Interviewer: Which surface of the target does this antibody Fv cover?

Designer: A patch of an alphaproteobacterial ribonuclease H, comprising a glycine-rich loop, a neighbouring polar loop, and the C-terminal helix and tail. All structures and binding outcomes here are computed predictions, not assay measurements.

Interviewer: The target sequence is: MGIKIYTDGSCLGNPGPGGWAAIIILNSVKKELSGGEKNTTNNRMELTAAIKSLEYFKKLKEQKNINETIKVYTDSNYVKDGISSWIYKWEKNNWKTSDKKNVKNIDLWKKLKELTKIYTVEWFWVKGHSNNPMNELADKLAKQATPI

The starting antibody is: VH: EVQLQESGPSLVKPSQTLSLTCSVTGDSITNGFSSWIRKFPGNKLEYMGYIDPDGDTYYHPSLKSRISITRDTSKNQHYLQLSSVTTEDTATYYCANYFTRYWGEGTLVTVSA VL: DIVLTQSPATLSVTPGDSVSLSCRASQSISDKLHWYQQKSHESPRLLIKYAELSLSGIPSRFSGSGSGTDFTLSINSVETEDFGMYFCQQLNEFPLTFGGGTKLEIK

How are residues identified?

Designer: Numbering is sequential along each chain. Antibody residues carry VH or VL; the others are the target's. Each mutant builds on the incumbent, the best design so far, and is compared with it.

Interviewer: What does L to A at VL position 91 do?

Designer: Predicted affinity decreases sharply. Alanine keeps this CDR-L3 position's contact with L12 and its backbone hydrogen bond to G13, so those contacts don't explain the drop.

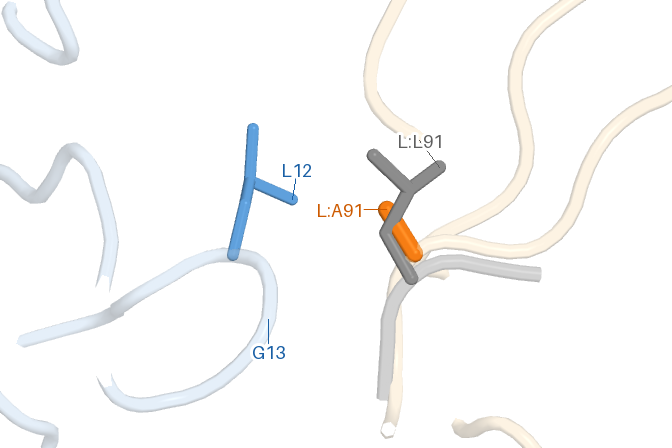
L to A at VL position 91, with the old side chain gray, the new orange, and target L12 and G13 blue. The close-ups each come from a single predicted structure, whose polar contacts are dashed; only those that persist from model to model count as bonds in the text.

Interviewer: Take VH N to K at position 31 and F to L at 33, with VL Y to N at 50 and L to K at 96.

Designer: That is a much poorer predicted binder. Originally VH N31 meets K38, VH F33 covers G16 and N39, and VL Y50 hydrogen-bonds to S10 and T146. The mutant cannot be placed reliably, and no single substitution can be blamed.

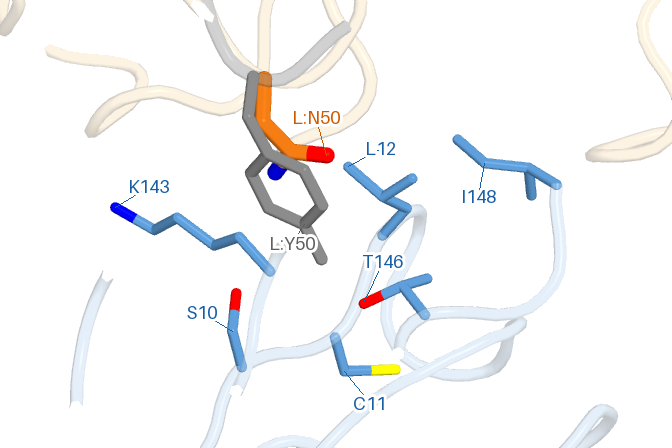
Y to N at VL position 50, overlaid on the incumbent's pose near S10 and T146.

Interviewer: And VH F to Y at position 33 and Y to Q at 98, with VL L to W at 91 and F to N at 94?

Designer: Predicted affinity again decreases greatly, and the binding geometry is uncertain. VL L91 and VL F94 normally lie against the glycine-rich loop, which tryptophan might crowd.

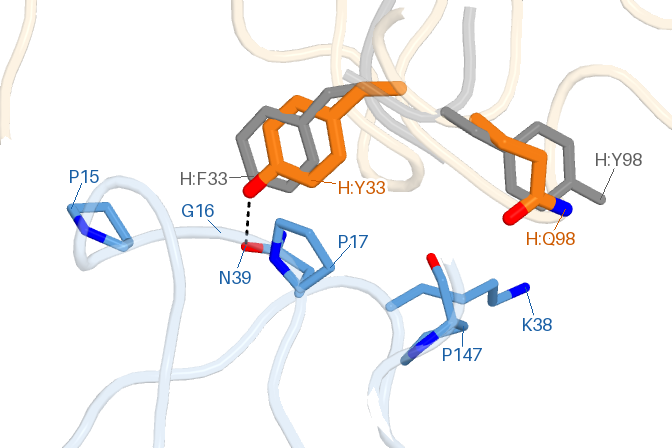
VH F to Y at position 33 and Y to Q at 98, with N39 and P147.

Interviewer: What about just F to A at VH position 33?

Designer: It makes a far poorer predicted binder. Alanine loses the CDR-H1 ring's contact with G16 and N39, and new contacts nearby apparently cannot compensate.

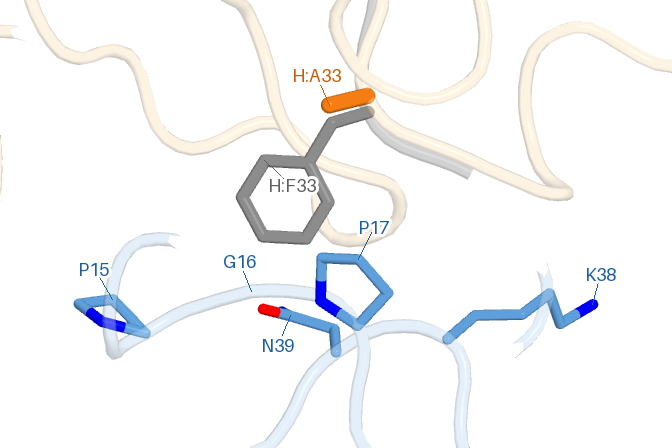
F to A at VH position 33, near G16 and N39.

Interviewer: Y to T at VL position 50?

Designer: Predicted affinity decreases steeply, with no dependable model of the complex. Besides hydrogen-bonding, this CDR-L2 tyrosine rests against L12 and K143; threonine probably lacks the reach.

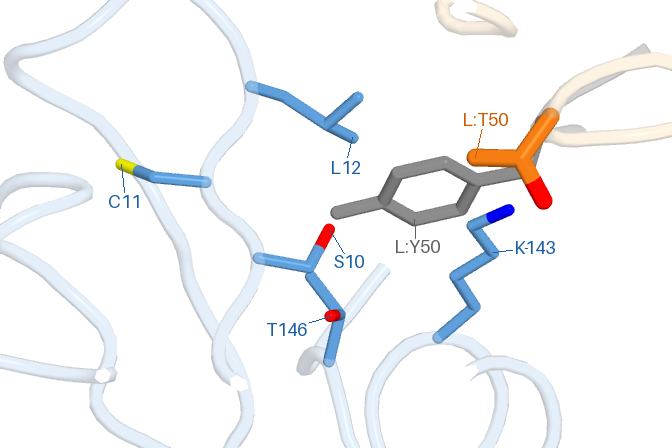
Y to T at VL position 50, near L12 and K143.

Interviewer: F to V at VH position 33?

Designer: Another much poorer predicted binder, whose placement is unresolved. Hydrophobicity alone seems insufficient; a flat ring may better suit the exposed backbone at G16.

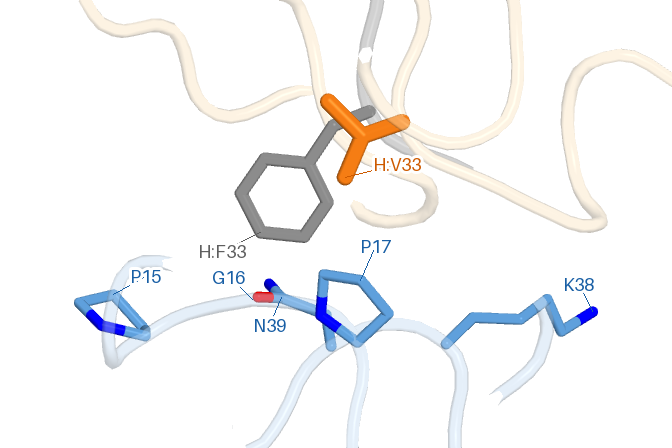
F to V at VH position 33, near G16 and N39.

Interviewer: Consider VH F to L at position 33 and D to K at 54, with VL Y to R at 50 and L to I at 91.

Designer: There is a large decrease in predicted affinity. Both VH positions let go of N39, and hydrogen bonds to S10, T146 and G13 disappear. VL R50 also brings positive charge beside K143, which probably repels it.

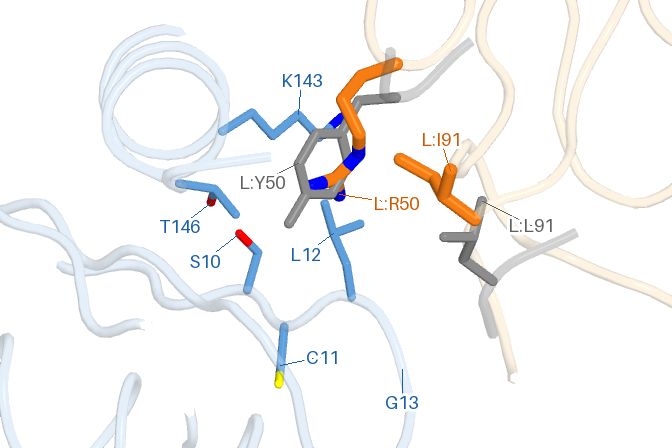
VL Y to R at position 50 and L to I at 91, with L12 and K143.

Interviewer: F to Y at VH position 99?

Designer: Predicted affinity decreases. This CDR-H3 residue gains a hydrogen bond to the P15 backbone but leaves L12, suggesting the nonpolar contact is worth more.

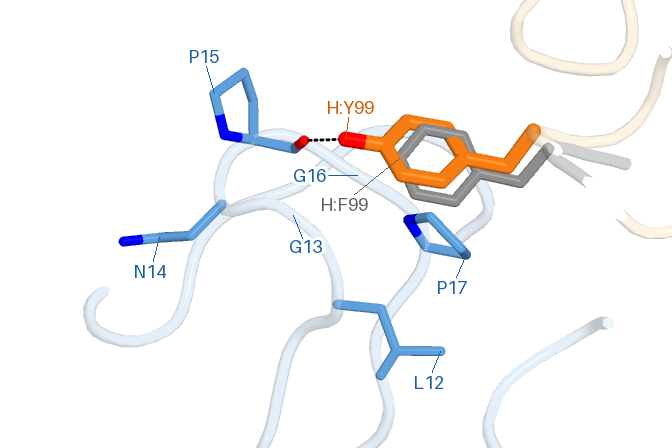
F to Y at VH position 99, near L12 and P15.

Interviewer: D to S at VH position 54, with F to Y at VL position 94?

Designer: Predicted affinity is about level, so the starting design remains the incumbent. VL Y94 adds a hydrogen bond to the P15 backbone while VH S54 loses the one to N39, possibly an even trade.

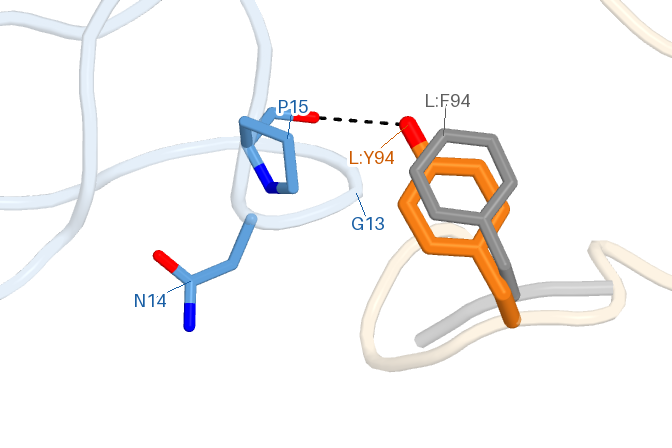
F to Y at VL position 94, near G13 and P15.

Interviewer: How about VH D to N at position 52 and Y to N at 98, with VL L to M at 55 and L to A at 91?

Designer: This is a better predicted binder and becomes the incumbent. VH N52 loses aspartate's hydrogen bond to N39, but VL M55, VL L46 and VH F99 now gather around I148. Burying that hydrophobic residue may help, though no substitution can take individual credit. VL A91 is carried forward despite its cost alone, so context matters.

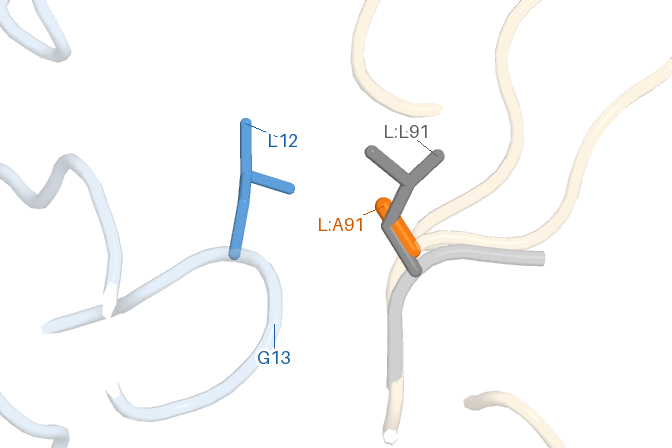
L to A at VL position 91, near L12 and G13.

Interviewer: P to Y at VH position 53, with F to I at VL position 94?

Designer: Predicted affinity decreases heavily. The positions still meet N39 and G13 respectively, while VH F99 shifts from I148 to G13. These modest changes don't explain so large a drop.

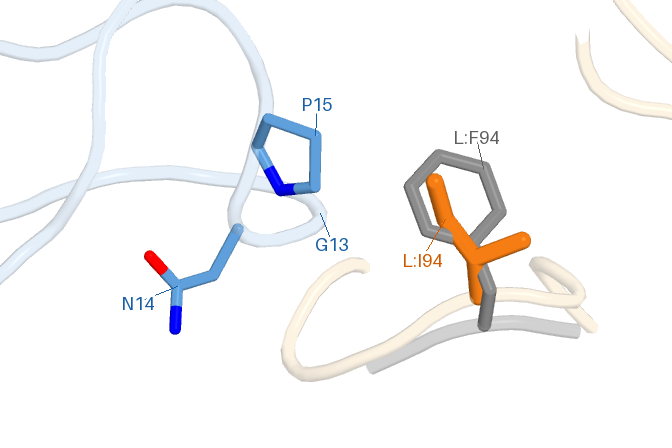
F to I at VL position 94, near G13 and P15.

Interviewer: D to S at VH position 54, by itself?

Designer: Predicted affinity increases, and serine joins the incumbent. Here it preserves the CDR-H2 hydrogen bond to N39. A neutral hydroxyl may shed water more cheaply than a carboxylate, though the contacts show no difference.

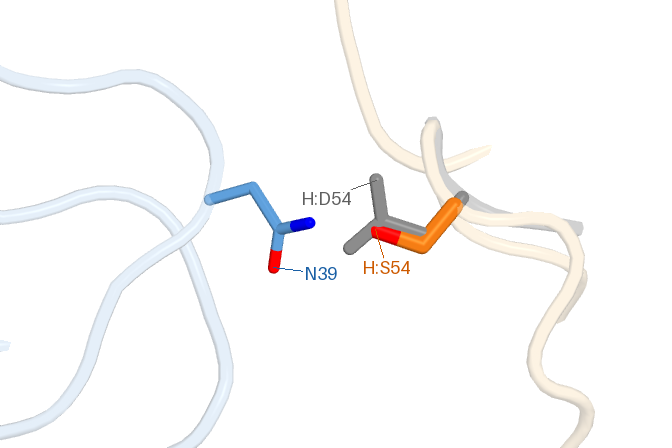
D to S at VH position 54, beside N39.

Interviewer: S to D at VL position 30?

Designer: Predicted affinity hardly moves, so the incumbent stays. Serine only grazes H129 from CDR-L1, and aspartate finds no lasting partner.

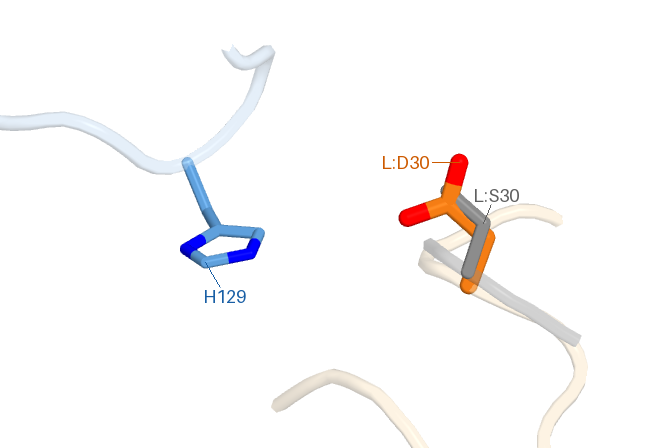
S to D at VL position 30, with H129.

Interviewer: Take VH N to D at position 52 and R to K at 101, with VL M to L at 55 and F to Y at 94.

Designer: It is a comparable predicted binder and isn't adopted. VH K101 meets I148 as arginine does, and both reversions make only glancing contact. VL Y94 hydrogen-bonds to the P15 backbone, without net benefit in this combination.

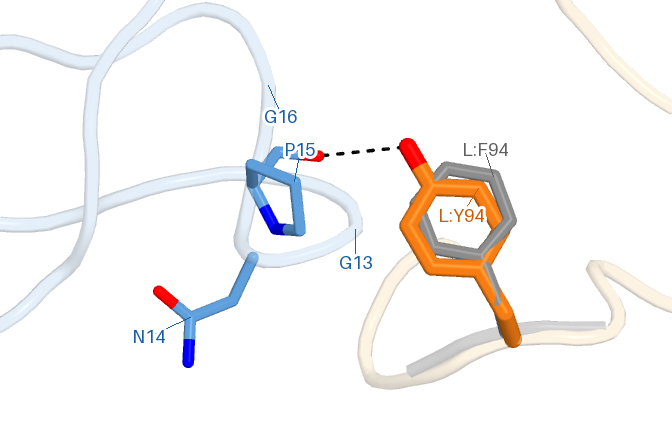
F to Y at VL position 94, near G13 and P15.

Interviewer: In VL, Y to V at position 50 and F to L at 94?

Designer: The pair gives a poorer predicted binder. Valine cannot hydrogen-bond to S10 or T146 and scarcely reaches L12 and K143, while leucine loses P15. Either loss could contribute.

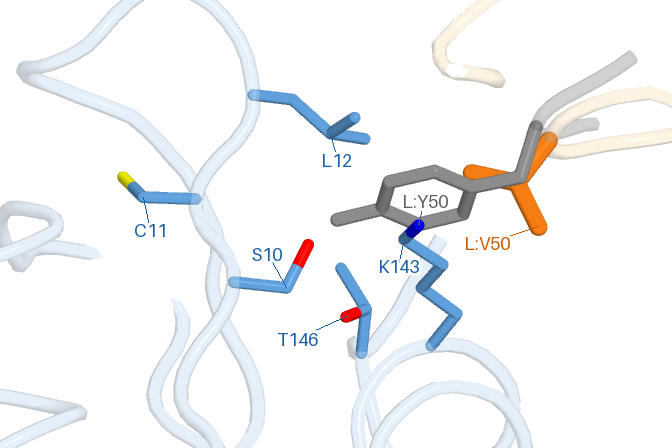
Y to V at VL position 50, near S10 and T146.

Interviewer: Also in VL, S to D at position 30 with F to Y at 94?

Designer: Predicted affinity increases, and both enter the incumbent. Tyrosine keeps the ring against G13 and P15 while hydrogen-bonding to the P15 backbone. VL D30 only brushes H129 and K143, and VH N98 now engages K38 and the P147 backbone. Since the aspartate alone changes little, tyrosine probably contributes, although its earlier combinations bring no gain.

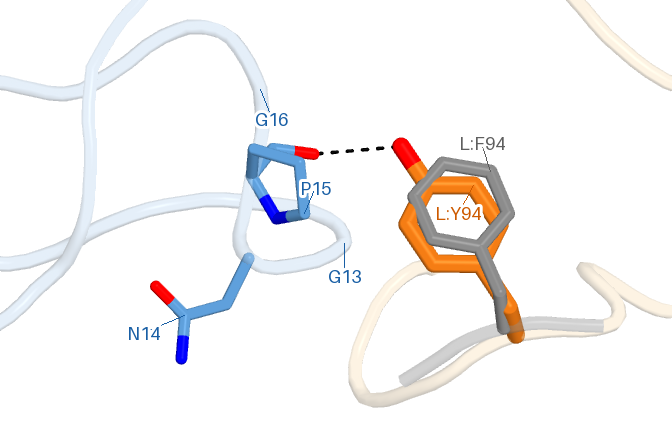
F to Y at VL position 94, with G13 through G16.

Interviewer: And VL Y to Q at position 50 with N to K at 92?

Designer: Predicted affinity is essentially unchanged, and the incumbent stands. Glutamine loses the S10 and T146 hydrogen bonds but still reaches L12 and K143, while VL K92 stays peripheral. A new salt bridge from VL E52 to K143 may compensate.

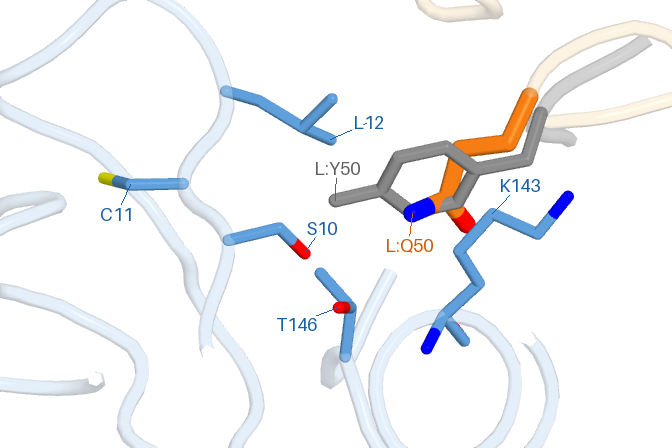
Y to Q at VL position 50, near L12 and K143.

Interviewer: Which design is best overall?

Designer: The incumbent with VH N52, S54 and N98, and VL D30, M55, A91 and Y94. It is a far better predicted binder than the start, with a confidently modelled interface. Its sequence is: VH: EVQLQESGPSLVKPSQTLSLTCSVTGDSITNGFSSWIRKFPGNKLEYMGYINPSGDTYYHPSLKSRISITRDTSKNQHYLQLSSVTTEDTATYYCANNFTRYWGEGTLVTVSA VL: DIVLTQSPATLSVTPGDSVSLSCRASQSIDDKLHWYQQKSHESPRLLIKYAELSMSGIPSRFSGSGSGTDFTLSINSVETEDFGMYFCQQANEYPLTFGGGTKLEIK

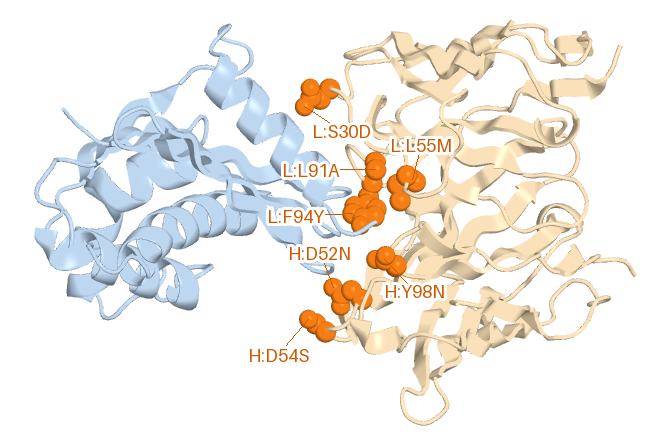
The final complex, with the target pale blue, the binder pale orange and substituted side chains as orange spheres.

Interviewer: So what does this target want from a binder?

Designer: The predictions favor aromatic rings along the glycine-rich loop: phenylalanine at VH 33 and VH 99, and tyrosine at VL 94, whose hydroxyl can reach the backbone. They favor a small, neutral hydrogen-bonding partner for N39 at VH 54, and apparently nonpolar cover for I148 from VL 46, VL 55 and VH 99. At VL 50 they prefer a side chain reaching L12 and K143: tyrosine, or glutamine in the one combination tried.

They argue against shrinking VH 33, adding a hydroxyl at VH 99, or putting short or, probably, positive side chains at VL 50. Alanine at VL 91 fares well only alongside other substitutions.